Biochemist: The target is an oxidoreductase-like domain-containing protein from Gammaproteobacteria.

Target sequence: MSIKPDRITAMQQIIDAVKAEFPLYQQDTFTCGPDNSCVGCPKKLMDLVDTELQYWQHQLDRGIAPGFDDLNQFGKMCKNVRRALVRNNRITA

Starting nanobody: QLQLVESGGGLVQAGGSMRLSCAASRNIRYFVMGWHRQAPGKQRELVAKIYRGDPDYADSVKGRFTISRDNTKNTVYLQMNSLKVEDTAVYYCAAEGEIFGNRYWGQGTQVTVSS

Co-folded model of the target and the binder:
């Protein structure tokens, strides 16, 4: 509806959405498979997302704009992780 | 995950006023926030919505209801004036994010307008 946001605002929107909608800080109830090596483990996915989120938040705090490739990659990663969380019944679709 | 909690509902006489509040557990500055209502036997309907500072209203409440937000408190308000019996409903706070396309609902608060 509004004017397309600049790259800093666009990344902040993704960060805010992830903080609001992902169970980043309620990982204690997550369990990985018996070998603790599952790549799609919700706990490891939340750790990955949180790490990338903190990196970009620090860049934005310093006034450093992400590139369009950075926005696409982070956005895609978050959407893929969300799909995995829905599949594992960690959040609703 | 984002949680919404409504408050402020209750019984009020027709012609009266009431203010609803919706507290959000996370930053909502980039969410479309709104109020919906559901009267018995009817479908849930949009009453008002606001994105940043740009409100929009259902025709049935224009001029009587005002939606506003306080981003420092992560809270959205619905000021309802000149209430009518037909405004009786359960009022729900809603948040909609554009990034993932999800909508979140509060538990609802009953508003009853007596004649």
């Amino acid at each position: 509806m509004s004017i397309k946001p600049d790259r800093i605002t666009a990344m902040q929107q993704i960060i805010d959405a992830v903080k609001a909608e992902f169970p980043l800080y309620q990982q204690d109830t997550f369990t990985c498979g018996p070998d603790n090596s599952c790549v799609g483990c919700p706990k490891k996915l939340m750790d990955l997302v949180d790490t990338e989120l903190q990196y970009w938040q620090h860049q934005l705090d310093r006034g450093i704009a992400p590139g369009f490739d950075d926005l696409n990659q982070f956005g895609k990663m978050c959407k893929n992780v969300r799909r995995a969380l829905v599949r594992n019944n960690r959040i609703t679709a | 995950q984002l949680q919404l909690v409504e408050s402020g509902g209750g019984l009020v006489q027709a012609g009266g006023s009431m203010r609803l509040s919706c507290a959000a557990s996370r930053n909502i500055r980039y969410f479309v926030m709104g109020w919906h209502r559901q009267a018995p036997g009817k479908q849930r309907e949009l009453v008002a919505k606001i994105y940043r500072g740009d409100p929009d209203y259902a025709d049935s409440v224009k001029g009587r209801f005002t939606i506003s937000r306080d981003n420092t408190k992560n809270t959205v308000y619905l000021q309802m004036n000149s209430l009518k019996v037909e405004d009786t409903a359960v009022y729900y706070c809603a948040a909609e994010g554009e990034i993932f396309g999800n909508r979140y609902w509060g538990q609802g608060t009953q508003v009853t307008v007596s004649s």

Structural biologist: Every structure and outcome here is computed rather than measured, with each effect judged by comparing predicted interfaces.

Biochemist: Numbering sequentially along each chain, what happens with the binder mutations D56Y, I99Y and N102T?

Structural biologist: The modelled interface deteriorates, and the candidate cannot be placed reliably on the target. In the parent, here the starting nanobody, CDR3's Ile99 rests against target Gln13, Ile14 and Ala17, while Asn102 hydrogen-bonds to target Glu21 and Arg82. Asp56 in CDR2 has no steady contact. A bulkier tyrosine or a branched threonine could disturb CDR3, but the effects cannot be separated.

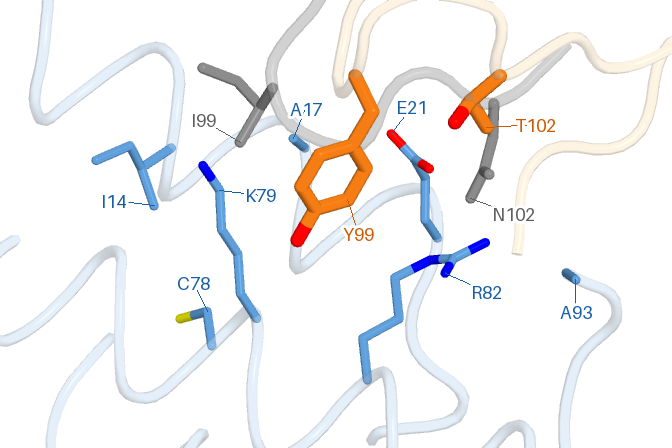
I99Y and N102T overlaid on the parent's pose near target Ile14, Ala17, Glu21 and Arg82, with old side chains gray, new ones orange and target residues blue. Dashes in these pictures mark polar contacts in a single prediction; a bond that most other predictions lack is treated as absent in the text.

Biochemist: How about N27Y, I99N and N102K?

Structural biologist: This set also makes the modelled interface deteriorate, leaving no trustworthy pose. Asparagine puts a polar amide where binder Ile99 offers hydrophobic packing, and lysine at 102 could bring a positive charge close to target Arg82. Either might hurt, as might enlarging CDR1's Asn27, which only grazes target Asp16.

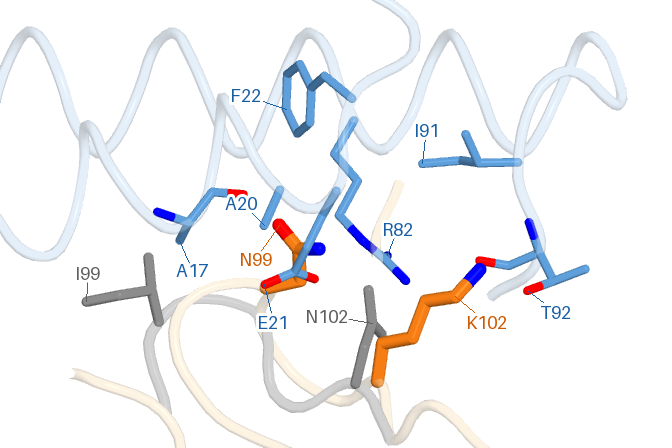
I99N and N102K superimposed on the parent's pose beside target Ala17, Glu21 and Arg82.

Biochemist: What do R29D, F31Y and F100L do together?

Structural biologist: The modelled interface deteriorates, and the binder's position becomes uncertain. In the parent's CDR1, Arg29 forms a salt bridge with target Asp16, and Phe31 lies against target Ala20 and Glu21. CDR3's Phe100 nestles among target Ala17, Val18, Phe22, Cys78, Lys79 and Arg82. Aspartate might repel Asp16 and leucine might underfill that pocket, though no mutation is isolated.

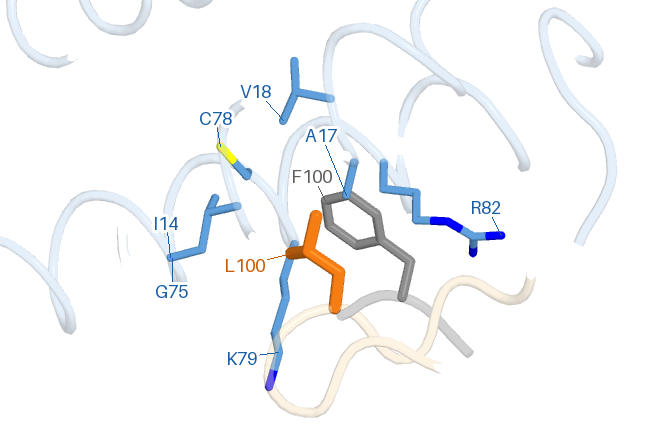
F100L among target Ala17, Val18, Cys78, Lys79 and Arg82.

Biochemist: And N27F alone?

Structural biologist: With that mutation the modelled interface deteriorates, and no dependable pose emerges. Binder Asn27 makes only glancing contact with target Asp16, so lost contacts do not explain the result. A large hydrophobic ring may alter the shape of CDR1, but that is conjecture.

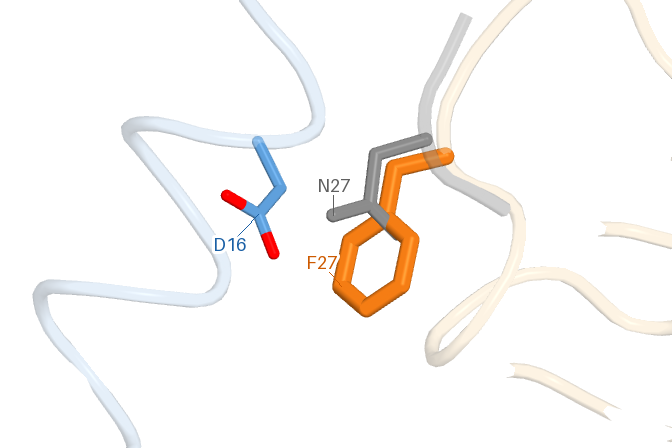
N27F beside target Asp16.

Biochemist: What comes of R29Q, F31V and I99Y?

Structural biologist: The modelled interface deteriorates relative to the parent. Glutamine lacks the charge that pairs binder Arg29 with target Asp16, valine offers target Ala20 and Glu21 less surface than Phe31 does, and tyrosine needs more room than Ile99. With no reliable placement for the candidate, the responsible change is unclear.

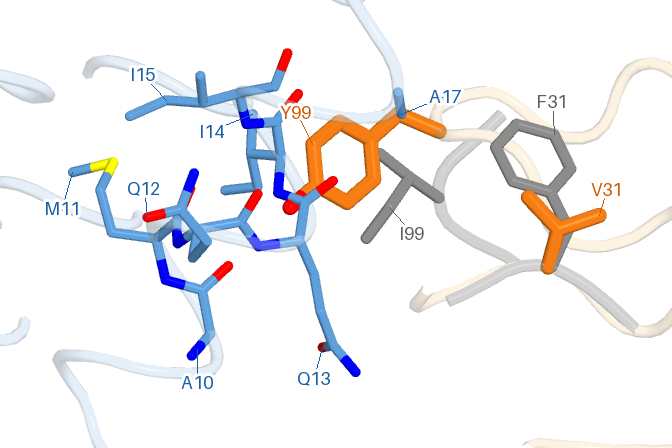
I99Y and F31V laid onto the parent's pose, with target Gln13, Ile14 and Ala17.

Biochemist: How does Y51H, in CDR2, fare?

Structural biologist: It causes the modelled interface to deteriorate, and the pose is no longer well defined. Binder Tyr51 hydrogen-bonds to target Gln13 in the parent. Histidine can form hydrogen bonds too, but it is shorter and may not reach the same partner.

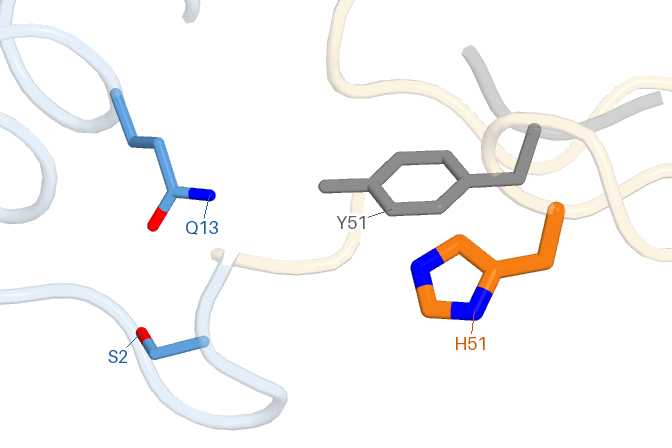
Y51H with target Ser2 and Gln13.

Biochemist: What about the same swap in CDR1, Y30H?

Structural biologist: Again the modelled interface deteriorates, with no convincing arrangement of the two proteins. Binder Tyr30 lies across target Thr9, Gln12, Gln13 and Asp16. The smaller, more polar histidine ring probably covers this largely helical stretch less well.

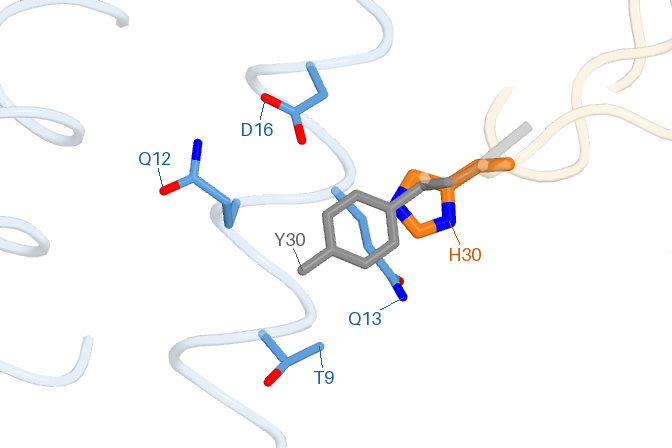
Y30H alongside target Thr9, Gln12, Gln13 and Asp16.

Biochemist: Suppose R29N, Y30H and F31W come together?

Structural biologist: The modelled interface deteriorates, and the candidate finds no settled position. These CDR1 neighbours give up the charge facing target Asp16, shrink the ring beside target Gln13 and enlarge the one against target Ala20 and Glu21. Y30H is unfavorable alone and may be enough to account for this.

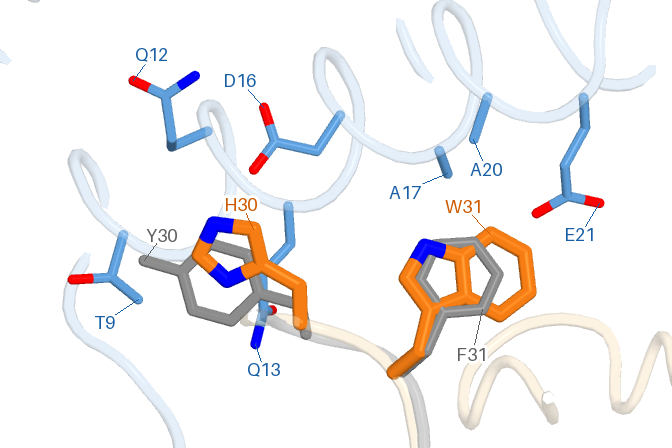
Y30H and F31W overlaid on the parent's pose near target Gln13, Asp16, Ala20 and Glu21.

Biochemist: What is the result of F31Y, V32L and G53D?

Structural biologist: A deterioration of the modelled interface, with the pose left in doubt. Of the three binder residues, only Phe31 steadily touches the target, at Ala20 and Glu21, where an added hydroxyl might fit poorly. Enlarging Val32 in CDR1 or replacing flexible Gly53 in CDR2 could instead act through loop shape.

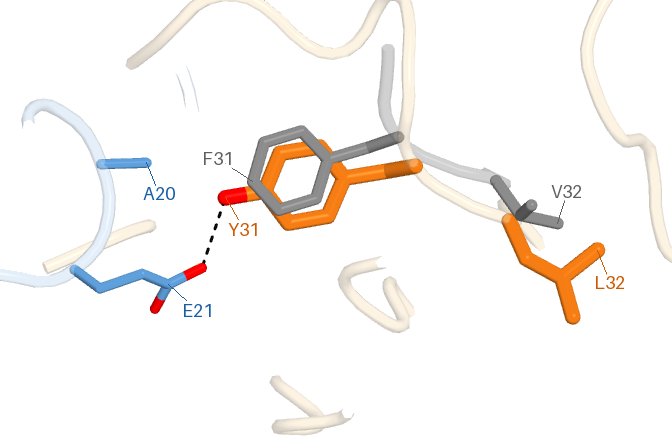
F31Y and V32L with target Ala20 and Glu21.

Biochemist: What does F100H do by itself?

Structural biologist: The modelled interface deteriorates, and the binder lacks a credible placement. The pocket around binder Phe100 is lined by target Ala17, Val18, Phe22 and Cys78, along with Lys79 and Arg82, whose long side chains have nonpolar stretches. That setting seems to suit a phenyl ring better than polar histidine, which is costlier to take out of water.

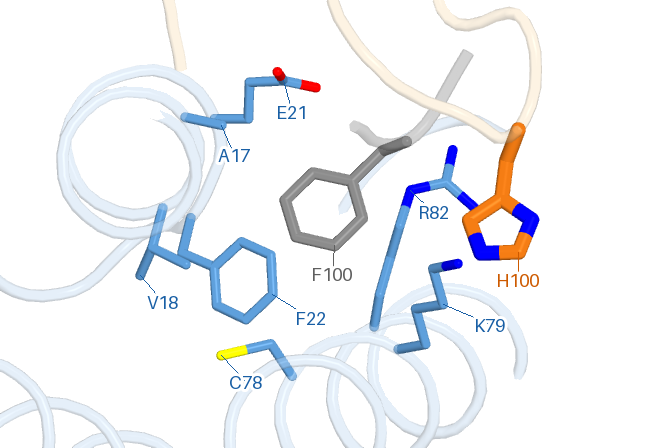
F100H superimposed on the parent's pose among target Val18, Phe22, Cys78, Lys79 and Arg82.

Biochemist: How about N102S?

Structural biologist: The modelled interface improves, and this candidate becomes the parent. Binder Asn102 hydrogen-bonds to target Glu21 and Arg82, whereas serine keeps only the bond to Glu21. Framework Leu2 also loses its packing against target Ala20. The contacts alone do not explain the gain, though a compact hydroxyl may meet the glutamate with less crowding.

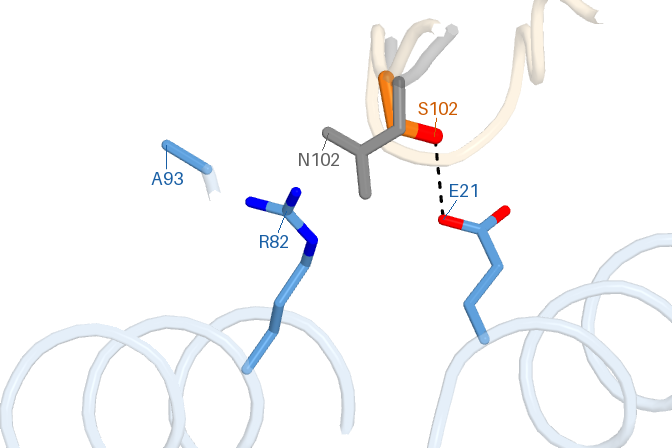
N102S beside target Glu21, Arg82 and Ala93.

Biochemist: On that parent, what happens with Y30W, G97A and S102K?

Structural biologist: The modelled interface deteriorates sharply, and no pose can be trusted. Tryptophan enlarges binder Tyr30, which sits against target Gln12, Gln13 and Asp16. Alanine adds a methyl to CDR3's Gly97, which just brushes target Glu21. Lysine replaces the short serine bonded to that glutamate and may be too long despite its complementary charge, but the blame cannot be assigned to any one mutation.

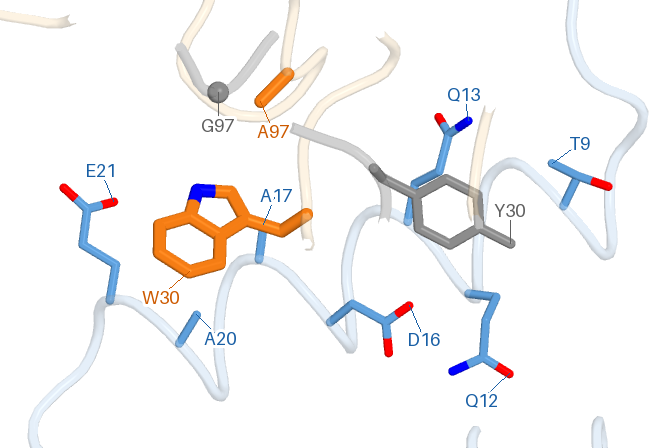
Y30W and G97A with target Gln12, Gln13, Asp16, Ala17 and Glu21.

Biochemist: And R29L, E98S and I99Y?

Structural biologist: Together they improve the modelled interface, and all three are carried forward. The pose shifts. Binder Leu29 gives up the salt bridge to target Asp16 and has no steady contact. In CDR3, where Glu98 has no regular partner, Ser98 hydrogen-bonds to the backbone of target Gln13 and Ala17 and rests against Gln13. Tyr99 keeps isoleucine's contact with target Ile14 but trades Gln13 and Ala17 for Gly75 and Lys79.

Elsewhere, binder Tyr30 gains packing against target Lys19 and Ala20, and binder Arg26 swaps packing against Ala20 for a hydrogen bond to its backbone. In the framework, Leu2 loses its backbone bond to target Ala20, and Gln1 its packing against target Glu21. Perhaps the small serine allows a closer approach while tyrosine spans two helical segments. I99Y also appears in two unfavorable candidates, so its value may depend on its company.

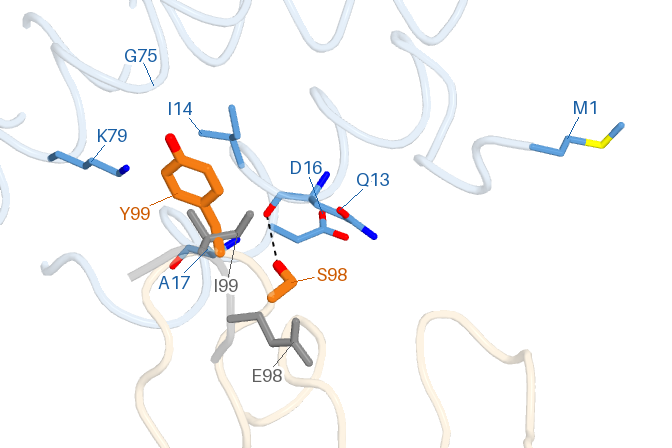
I99Y and E98S near target Gln13, Ile14, Ala17, Gly75 and Lys79.

Biochemist: What does G97A do alone on this parent?

Structural biologist: The modelled interface improves greatly, so Ala97 is kept. Where glycine scarcely reaches target Glu21, alanine sits against both Ala17 and Glu21. Binder Tyr104 regains the hydrogen bond and packing with Glu21 seen in the starting design, while binder Ser98 loses its bond to the Gln13 backbone. The methyl probably fills a small gap and may stiffen CDR3. Its earlier appearance with Y30W and S102K, on another parent, shows how a combined result can mislead about one mutation.

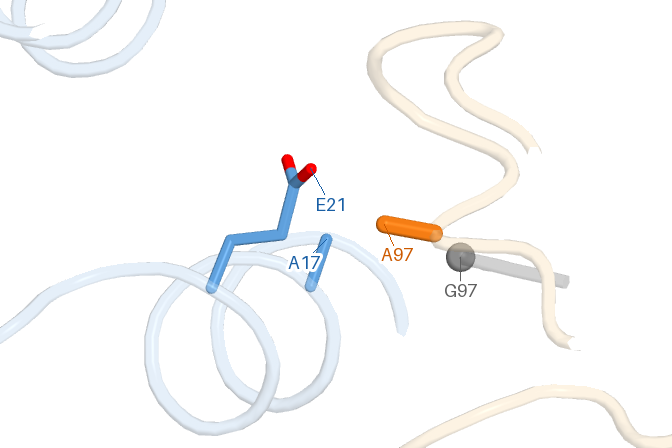
G97A beside target Ala17 and Glu21.

Biochemist: How does R52N turn out?

Structural biologist: The modelled interface is essentially unchanged, and the parent keeps Arg52. This CDR2 arginine touches target Gln12 and forms a salt bridge with target Asp16, while asparagine only skims Asp16. The bridge therefore appears dispensable, perhaps because water competes well for surface charges.

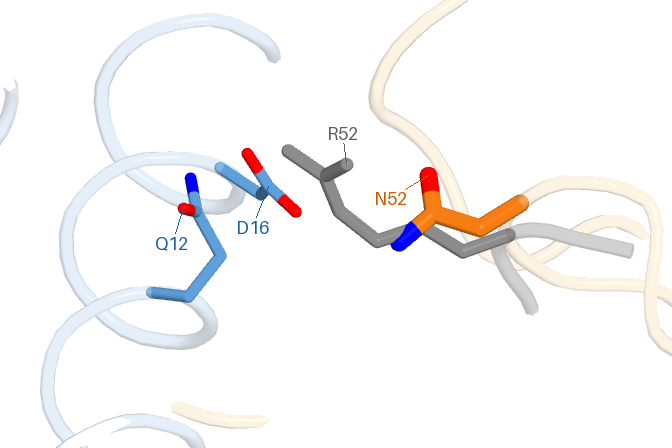
R52N with target Gln12 and Asp16.

Biochemist: What about S102W?

Structural biologist: Here the modelled interface deteriorates severely, leaving the binder's placement unresolved. Tryptophan removes the hydroxyl through which binder Ser102 can bond to target Glu21 and puts a large double ring in its place. Given serine's advantage over asparagine, this suggests a site suited to a small polar residue.

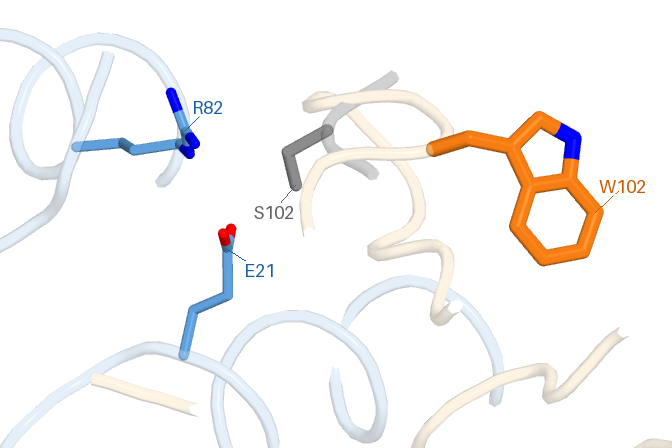
S102W laid onto the parent's pose beside target Glu21 and Arg82.

Biochemist: And A97R?

Structural biologist: A large deterioration of the modelled interface follows, with no reliable pose. Binder Ala97 fits against target Ala17 and Glu21. Arginine could in principle pair with the glutamate, but a space that suits a methyl probably cannot hold so long a side chain.

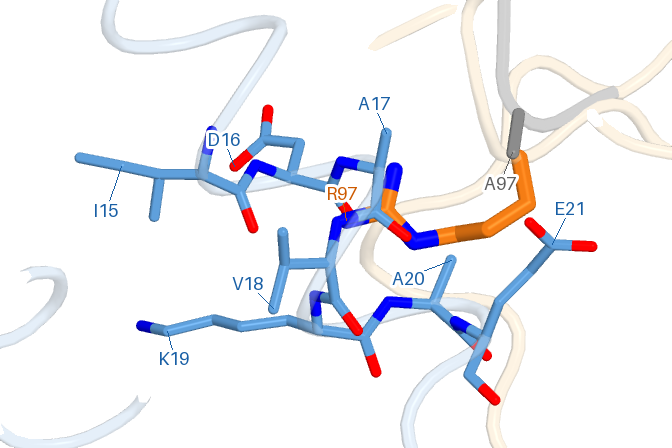
A97R overlaid on the parent's pose near target Ala17, Ala20 and Glu21.

Biochemist: Which design comes out best overall?

Structural biologist: The one carrying R29L, G97A, E98S, I99Y and N102S. Its modelled interface improves greatly on the starting one and is predicted with confidence.

Final nanobody: QLQLVESGGGLVQAGGSMRLSCAASRNILYFVMGWHRQAPGKQRELVAKIYRGDPDYADSVKGRFTISRDNTKNTVYLQMNSLKVEDTAVYYCAAEASYFGSRYWGQGTQVTVSS

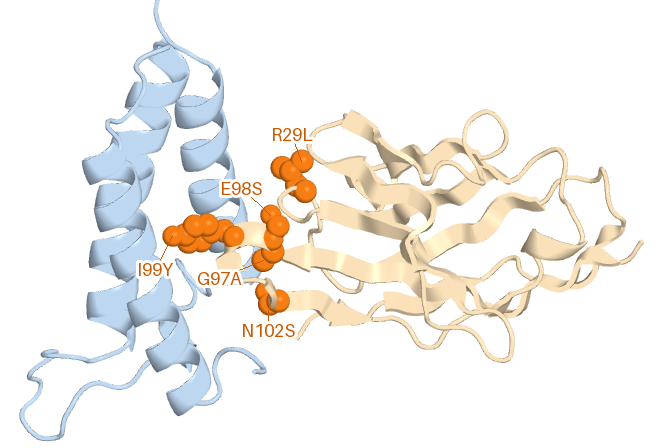
The whole final complex, with the target pale blue, the binder pale orange and side chains that differ from the start as orange spheres.

Biochemist: So what does this target want from a binder?

Structural biologist: The predictions favor a CDR3 that combines aromatic rings with small side chains against the target's helices. Binder Phe100 occupies the hydrophobic pocket around target Val18, Phe22 and Cys78. Near target Glu21, they favor a methyl at binder position 97 and a small hydroxyl at 102, with Tyr104 adding a hydrogen bond. Tyr99 reaches target Ile14, Gly75 and Lys79, although it is supported only as a set with Ser98 and Leu29.

In the other loops, they favor keeping binder Tyr30 and Tyr51 around target Asp16. Binder Phe31 covers target Ala20 and Glu21, but it is never changed alone, so its importance is less certain. Salt bridges to Asp16 seem to matter less than close fit.

The predictions argue against histidine at binder positions 30, 51 or 100, phenylalanine at 27 and, most strongly, bulky side chains at 97 or 102.